A tyrosine on a strand of the glycerol dehydratase reactivation factor from Propionibacteriaceae marks the site considered here, among leucines, prolines and several polar side chains. The binder is a nanobody, and each round alters the best design so far, called the reference. All structures and shifts in binding described below are a computational model's predictions rather than observations.

Target sequence: MRIPPAESPTIELFAATGLDERQLSAVLLGVEEEGVPCVVSHREELNPLVLAKSAATSSRLGVGIGMSLDYAVVTLDKLPEARPYIVVQSTSAEAARLLGSNAARIVKRIPLRGFTERNQ

Starting nanobody, numbered sequentially along the chain: QVQLQESGGGLVQAGGSLRLSCAASGSISSIYFMDWDRQAPGKQRELVATISSSGKALYADSVKGRFTISRDNAKNTVYLQMNSLKPEDTAVYYCNAFVEDRGGDNPEYWGQGTQVTVSS

A model of the two together, with the target as the first chain:
């Protein structure tokens, strides 16, 4: 008899209510292309830094994405809310997709695309 | 560092209008986004409206359709136009700014607040 596998840990993405769904889908595509599972939840919170930190704290992988306004924020559970890992003001699908890819690359511990990793 | 100064509060009858201003000075090019929050006596501080550096805005449900946040980048000033005011809008209104520090910290700066009182 096979025991079913435990539910896999995920990156968590918290999105403000009213967020542009095209930017959200682009971020998710970036994460999916790197092969890391991601779960989206919508929140009444509007502050992208608060959203990202809350998502990271909820993630068993310790990586969270917060999206509100025209910002997307990637952070880690171990970082303070005021010191997220990446903040991007993005109006293009390509930038949103890149941010999603980099969230997954943090989990995989491989080099980020398109910019220098910030010192924690 | 950023300094914020609110003005435009006062006493107004229900159904009236006020326009709050928040003038920013200092290292203003590093500001991500700016909020208006409010706190009524005996209540927790709540977010009212937020605006990104590109002018994208979001609102709390309690003020949608009545309040408008806007910014004038030439004057480094954010406004809150408050229409159809209700006694429930009585509070101290605070402006705050979230900035990007070169050290990777994203500190939050607050103004001193301006009182809005709506009489029935």
């Amino acid at each position: 008899m096979r025991i079913p596998p435990a539910e896999s840990p995920t990156i968590e993405l918290f999105a403000a209510t009213g967020l542009d769904e095209r930017q959200l889908s682009a971020v998710l595509l970036g994460v999916e292309e790197e092969g890391v599972p991601c779960v989206v939840s919508h929140r009444e919170e509007l502050n992208p830094l608060v959203l990202a930190k809350s998502a990271a704290t909820s993630s068993r992988l310790g990586v969270g994405i917060g999206m509100s306004l025209d910002y997307a924020v990637v952070t880690l559970d171990k970082l303070p809310e005021a010191r997220p890992y990446i903040v991007v003001q993005s109006t293009s699908a390509e930038a949103a997709r890149l941010l999603g890819s980099n969230a997954a690359r943090i989990v995989k511990r491989i080099p980020l695309r398109g910019f220098t990793e910030r010192n924690q | 560092q950023v300094q914020l100064q609110e003005s435009g509060g006062g006493l107004v009858q229900a159904g009236g209008s006020l326009r709050l201003s928040c003038a920013a000075s200092g290292s203003i090019s590093s500001i991500y986004f700016m909020d208006w929050d409010r706190q009524a006596p005996g209540k927790q501080r709540e977010l009212v409206a937020t605006i990104s550096s590109s002018g994208k805005a979001l609102y709390a449900d309690s003020v949608k359709g009545r309040f408008t946040i806007s910014r004038d980048n030439a004057k480094n000033t954010v406004y809150l136009q408050m229409n159809s005011l209700k006694p429930e809008d009585t509070a101290v209104y605070y402006c705050n700014a979230f900035v990007e520090d070169r050290g990777g910290d994203n500190p939050e700066y607050w103004g001193q607040g301006t009182q809005v009182t709506v009489s029935s």

## Round 1

The binder receives Phe33→Asp in CDR1 and Lys56→Leu in CDR2. Phe33 lies against target Asn47, Pro48, Leu69 and Tyr71, and Lys56 against Leu69. The variant ranks far lower and has no reliable placement. Burying a charge in a largely nonpolar patch is a plausible cause, although the two changes are not separated.

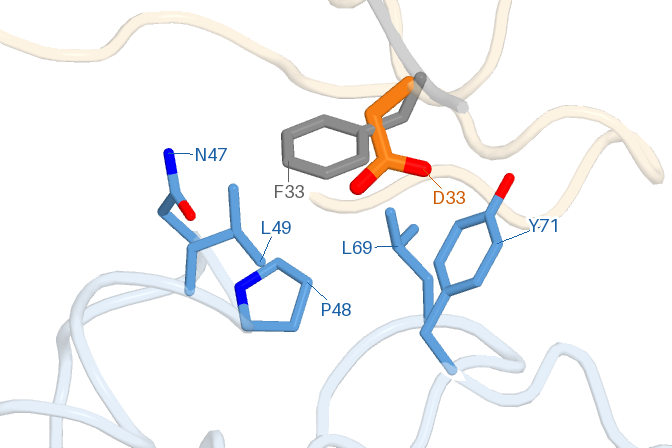
Phe33→Asp overlaid on the reference pose near target Pro48, Leu69 and Tyr71, with the old side chain gray, the new one orange and target residues blue. The close-ups each come from a single predicted structure, whose polar contacts are dashed; the text counts only contacts that most of the models share.

## Round 2

Phe33→Glu replaces the same ring, while Ser54→Gly removes a CDR2 hydrogen bond partner of target Asp70. The pair is predicted to be strongly deleterious, and the model cannot settle on a complex. Another acid at position 33 probably suits the patch poorly, and losing the serine may add to the cost.

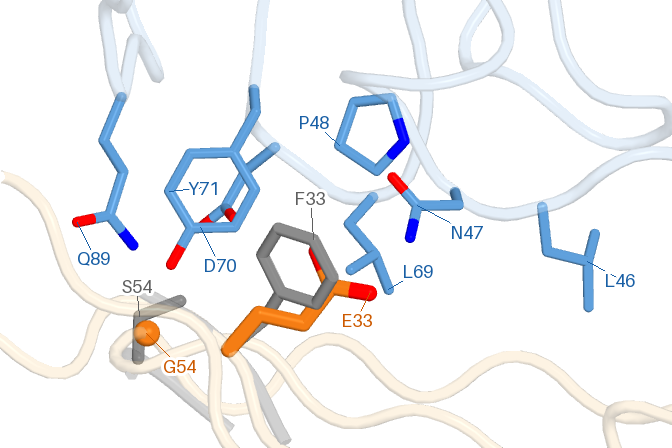
Phe33→Glu and Ser54→Gly overlaid on the reference pose, with target Pro48, Leu69, Asp70 and Tyr71.

## Round 3

Tyr32→Phe in CDR1 accompanies Asp105→Asn in CDR3. Binder Tyr32 contacts target Tyr71 and Val87, with a backbone hydrogen bond to the former, and Asp105 grazes target Arg83. The variant ranks higher and becomes the reference. Phe32 keeps the tyrosine's contacts and adds target Leu49, which binder Asn106 also reaches, while Asn105 rests against Arg83. Dropping the hydroxyl may suit these nonpolar neighbors, but either change could be responsible.

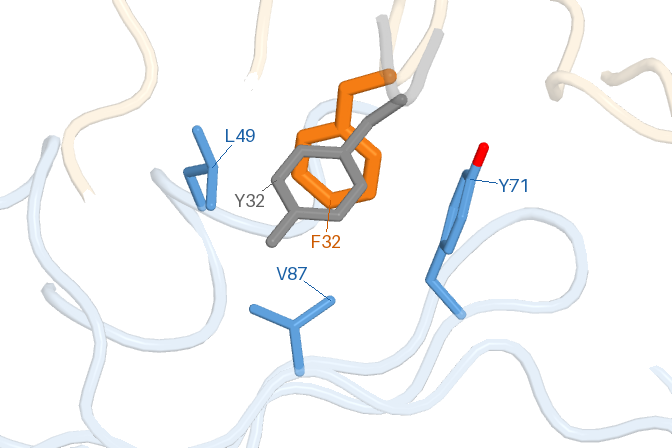
Tyr32→Phe with target Leu49, Tyr71 and Val87.

## Round 4

The changes are Ser30→Arg in CDR1 and Ser53→Asn in CDR2. Ser30 has no lasting partner, whereas Ser53 hydrogen bonds to target Tyr71 and Gln89. Together they are expected to hurt, and the reference stands. Arg30 finds no partner either, and Asn53 keeps the Gln89 bond but holds Tyr71 only by the backbone hydrogen bond. The missing second bond to Tyr71 may explain the decline.

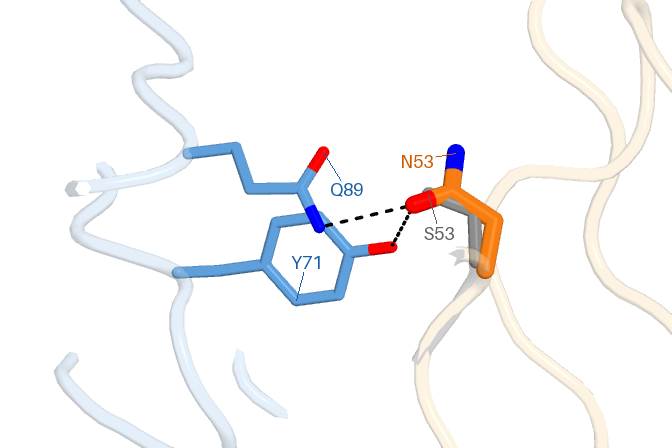
Ser53→Asn with target Tyr71 and Gln89.

## Round 5

Phe32→Trp enlarges the ring beside target Leu49, Tyr71 and Val87, and Tyr59→Leu alters a CDR2 residue that skims target Leu46. By the model, this variant is less likely to bind, and it is set aside. Trp32 trades packing against Tyr71 for target Pro84, keeping the backbone bond. In CDR3, Asp101 gains a salt bridge to target Arg83, but Asn106 loses its contacts with target Leu49 and Ala82. The larger ring may be displacing that loop.

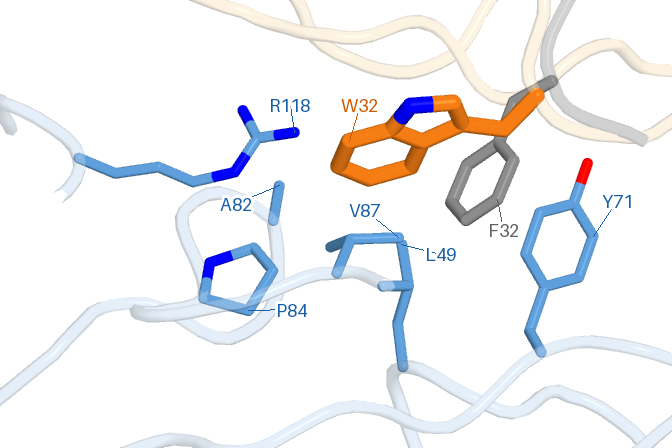
Phe32→Trp with target Leu49, Tyr71, Pro84 and Val87.

## Round 6

Pro107→Gly and Glu108→Thr replace two CDR3 residues that make no consistent contact with the target. The pair is predicted to be beneficial and is carried forward. Both new residues only brush the target, and the main differences lie elsewhere: binder Phe98 gains contact with target Leu49 and Pro84, and binder Asp35 hydrogen bonds to target Asn47. A few contacts lapse, including that of binder Phe32 with Leu49. A more flexible, less acidic loop may let Phe98 settle onto the nonpolar surface.

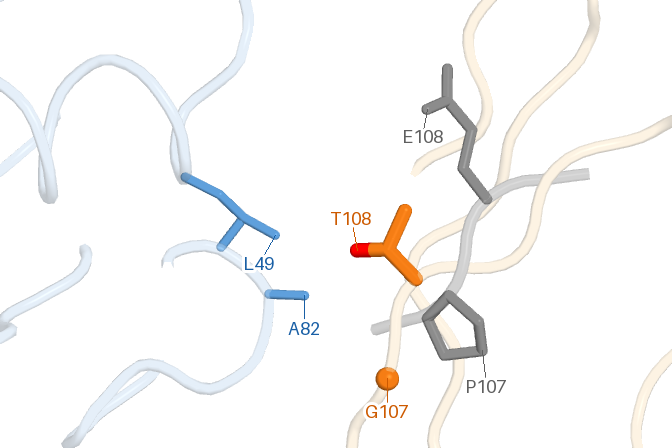
Pro107→Gly and Glu108→Thr with target Leu49 and Ala82.

## Round 7

This round combines Ser52→Phe, Lys56→Val and Thr108→Leu. Ser52 in CDR2 sits against target Leu69 and Tyr71 and hydrogen bonds to Asp70; Lys56 touches Leu69, and Thr108 is peripheral. The variant ranks far below the reference, with no dependable binding geometry. A phenyl ring probably crowds the serine's space and cannot replace its hydrogen bond, though the other changes may contribute.

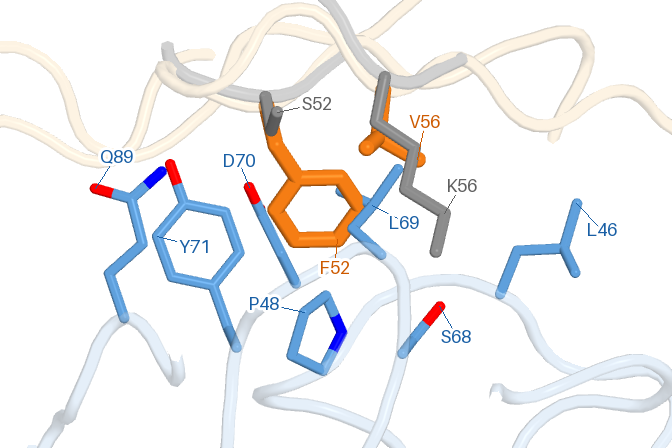
Ser52→Phe and Lys56→Val overlaid on the reference pose, with target Leu69, Asp70 and Tyr71.

## Round 8

The binder takes Leu58→Ile, Phe98→Leu and Gly107→Asp. Leu58 in CDR2 contacts target Leu46 and Leu69, Phe98 covers target Leu49, Pro84 and Val87, and Gly107 grazes target Ala82. The set is predicted to be harmful and is dropped. Ile58 and Leu98 keep the same partners, and Asp107 adds a salt bridge to target Arg83, so the contacts do not explain the result. A poorer fit of the nonpolar side chains is one possibility.

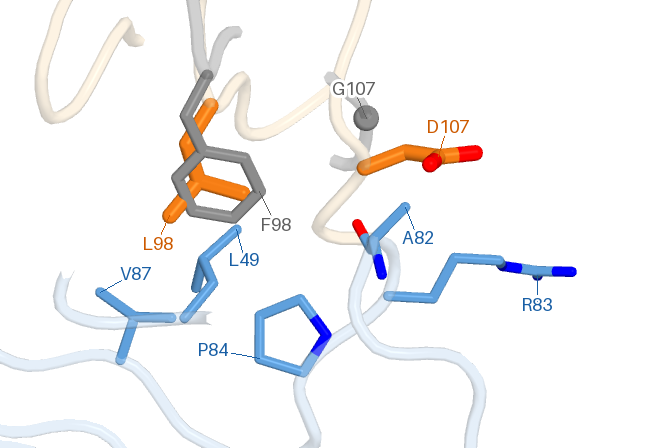
Phe98→Leu and Gly107→Asp with target Leu49, Arg83, Pro84 and Val87.

## Round 9

Glu100→Arg and Asn105→Asp alter charges at two CDR3 positions that have no stable target partner in the reference. The combination is predicted to be neutral and is not adopted. Neither new residue engages the target, which probably accounts for the tolerance.

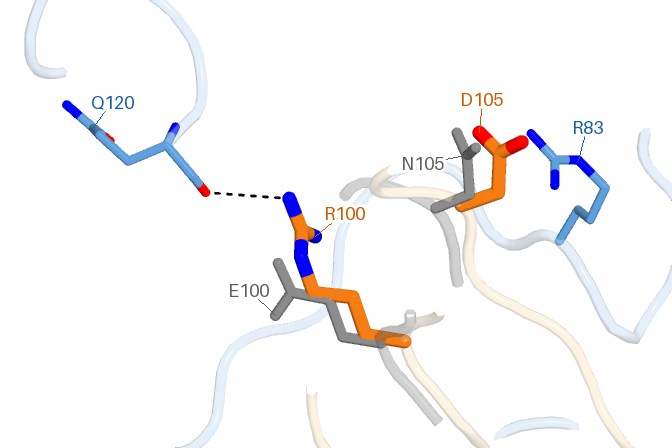
Glu100→Arg and Asn105→Asp with target Arg83 and Gln120.

## Round 10

Phe33→Leu comes with Ser54→Asp and Tyr59→Gly. Phe33 now touches target Asn47, Pro48, Leu49, Leu69 and Tyr71, Ser54 bonds to Asp70, and Tyr59 skims Leu46. The model finds the variant much less likely to bind than the reference. Leu33 reaches only Pro48 and Tyr71, and Asp54, despite a hydrogen bond to target Gln89, brings its negative charge near Asp70. Reduced packing and repulsion probably both matter.

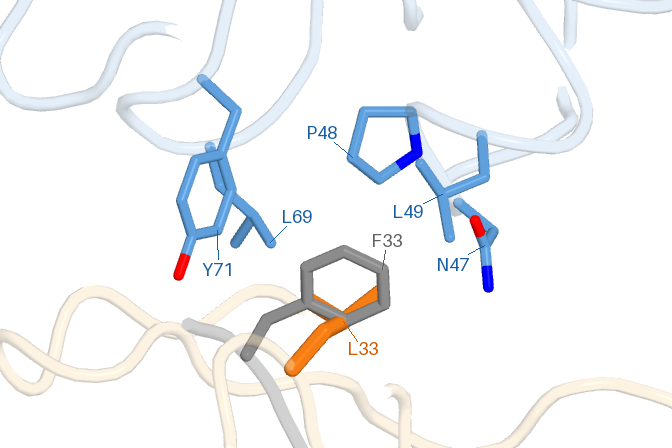
Phe33→Leu with target Asn47, Pro48, Leu49, Leu69 and Tyr71.

## Round 11

Phe33→Ile places a branched side chain in the same patch, and Thr108→Glu replaces a residue lightly touching target Leu49 and Ala82. These changes are expected to hurt badly, and neither is kept. Ile33 retains only Pro48 and Tyr71, Glu108 approaches the like charge of target Glu81, and binder Phe98 loses target Pro84 and Val87. Although never tested alone, the replacements at position 33 suggest a need for the ring's breadth as well as its hydrophobicity.

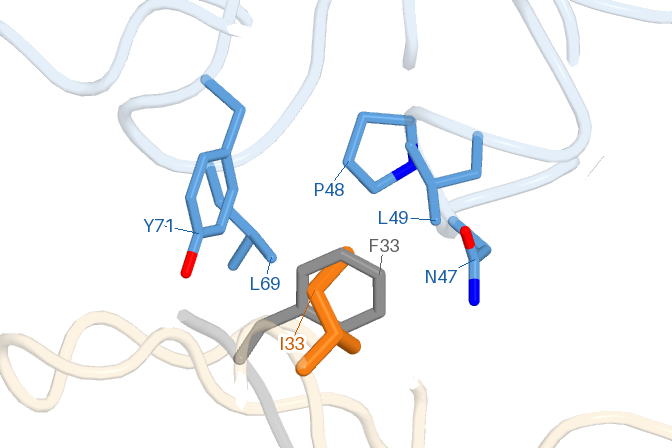
Phe33→Ile with target Asn47, Pro48, Leu49, Leu69 and Tyr71.

## Round 12

Ser53→Asn is paired with Asn105→Asp. Ser53 bonds to target Tyr71 and Gln89, while Asn105 has no regular partner. The pair is predicted to be harmless, with no gain, so the reference is unchanged. Asn53 bonds to both target residues, though the backbone bond goes and binder Phe32 loses target Val87. The amide appears able to stand in for the hydroxyl here.

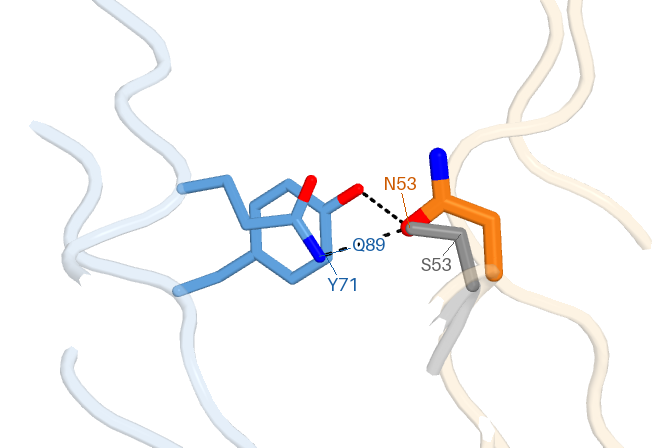
Ser53→Asn beside target Tyr71 and Gln89.

## Round 13

Asp35→Thr and Ser52→Leu replace the binder residues that hydrogen bond to target Asn47 and Asp70, respectively. The variant ranks far lower and is discarded. No trustworthy complex emerges. Leucine may be too bulky and nonpolar for position 52, but the loss of Asp35 could also be responsible.

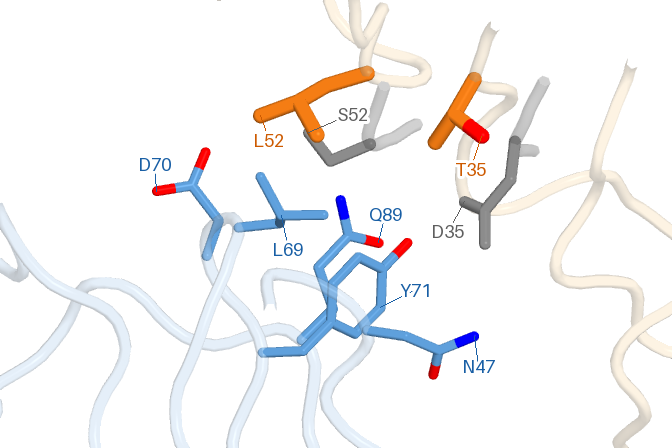
Ser52→Leu and Asp35→Thr with target Asn47, Leu69, Asp70 and Tyr71.

## Round 14

Leu58→Thr and Phe98→Tyr each introduce a hydroxyl, the first where the binder meets target Leu46 and Leu69, the second where it meets Leu49, Pro84 and Val87. The pair is predicted to be very harmful and is not retained. The binder's placement becomes uncertain, plausibly because these nonpolar surfaces offer a hydroxyl little in exchange for its bonds to water.

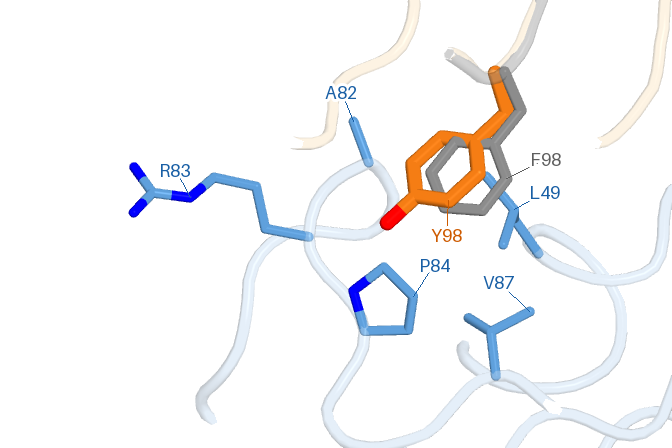
Phe98→Tyr overlaid on the reference pose, with target Leu49, Pro84 and Val87.

## Round 15

Ser52→Asp alters the serine beside target Leu69, Asp70 and Tyr71, and Asn96→Thr alters a CDR3 residue in faint contact with target Asn47. Binding is far less likely, by the model, and the reference holds. With no credible complex to inspect, repulsion between binder Asp52 and target Asp70 remains a reasonable guess.

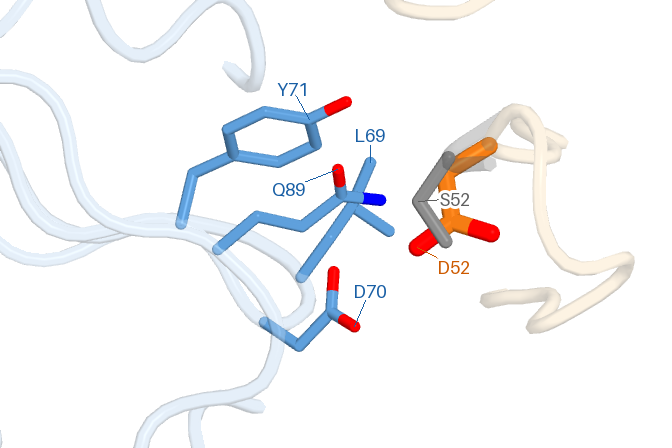
Ser52→Asp with target Leu69, Asp70, Tyr71 and Gln89.

## Round 16

Ser30→Arg, Ser53→Asn and Glu100→Arg are applied together. Of the old residues, only Ser53 engages the target, at Tyr71 and Gln89. The set is predicted to be helpful and gives the new reference. Binder Arg30, Ser52 and Asn53 all hydrogen bond to Gln89, Asn53 also bonds to Tyr71, and Arg100 grazes target Asn119. Binder Phe33 and Ser52 lose contact with target Asn47 and Tyr71, respectively.

The richer network around Gln89 may supply the gain, but no single change can be credited. The first two rank lower in round 4, which suggests that their value depends on Arg100 or on the changes at positions 107 and 108.

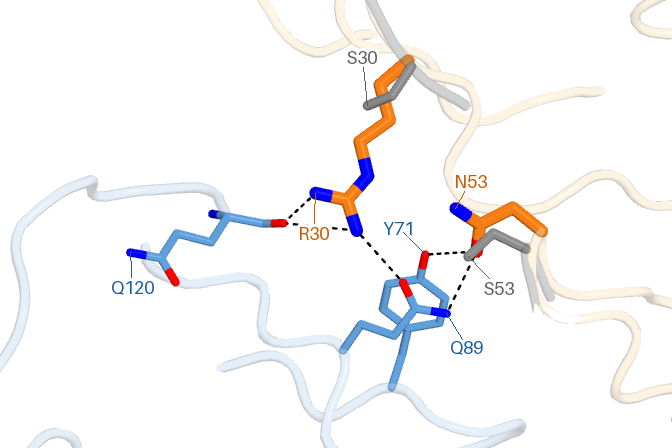
Ser53→Asn and Ser30→Arg with target Tyr71, Gln89 and Gln120.

## Round 17

Asn53→Ser reverts the residue bonded to target Tyr71 and Gln89, and Gly107→Val adds bulk where CDR3 brushes target Ala82. The variant ranks lower and is not kept. Ser53 bonds only to Tyr71 and binder Ser52 also releases Gln89, while Val107 meets target Arg83. A thinner network at Gln89, a stiffer loop, or both may outweigh the new packing.

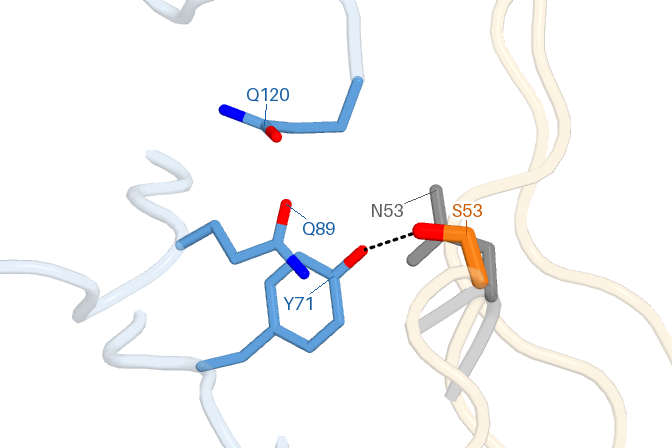
Asn53→Ser with target Tyr71, Gln89 and Gln120.

## The resulting design

The best design is that of round 16, which ranks far higher than the start. It carries Ser30→Arg, Tyr32→Phe, Ser53→Asn, Glu100→Arg, Asp105→Asn, Pro107→Gly and Glu108→Thr, and its complex is predicted with confidence.

Final sequence: QVQLQESGGGLVQAGGSLRLSCAASGSISRIFFMDWDRQAPGKQRELVATISNSGKALYADSVKGRFTISRDNAKNTVYLQMNSLKPEDTAVYYCNAFVRDRGGNNGTYWGQGTQVTVSS

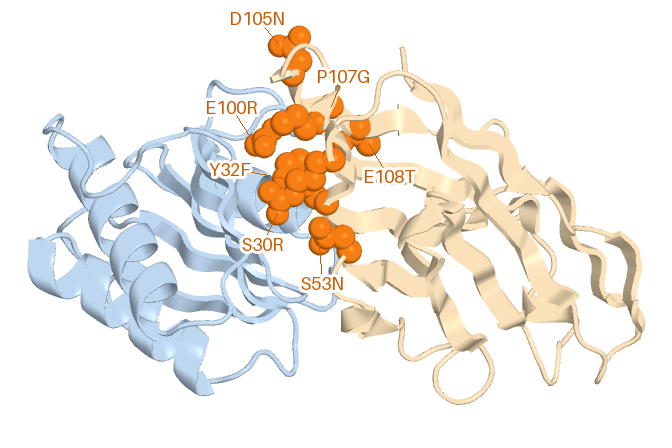
The final complex, with the target pale blue, the binder pale orange and side chains that differ from the start as orange spheres.

The predictions favor a binder built around three phenylalanines: Phe33 against target Pro48, Leu49, Leu69 and Tyr71, Phe32 against Tyr71 and Val87, and Phe98 across Leu49, Pro84 and Val87. Binder Leu58 extends this nonpolar surface to target Leu46 and Leu69. Around it, they favor small hydroxyl side chains at binder positions 52 and 54 for target Asp70, Arg30 and Asn53 as hydrogen bond partners for target Gln89, and Asp35 for target Asn47. Glycine at binder position 107 appears to be useful indirectly, through the shape of CDR3.

Because every round combines changes, these preferences are inferences. The predictions argue against acidic or aliphatic residues at binder position 33, bulk or negative charge at 52, tryptophan at 32, added hydroxyls at 58 and 98, and acids near target Asp70 or Glu81. They also give little reason to disturb the central packing for a salt bridge to target Arg83, since both variants that gain one rank lower.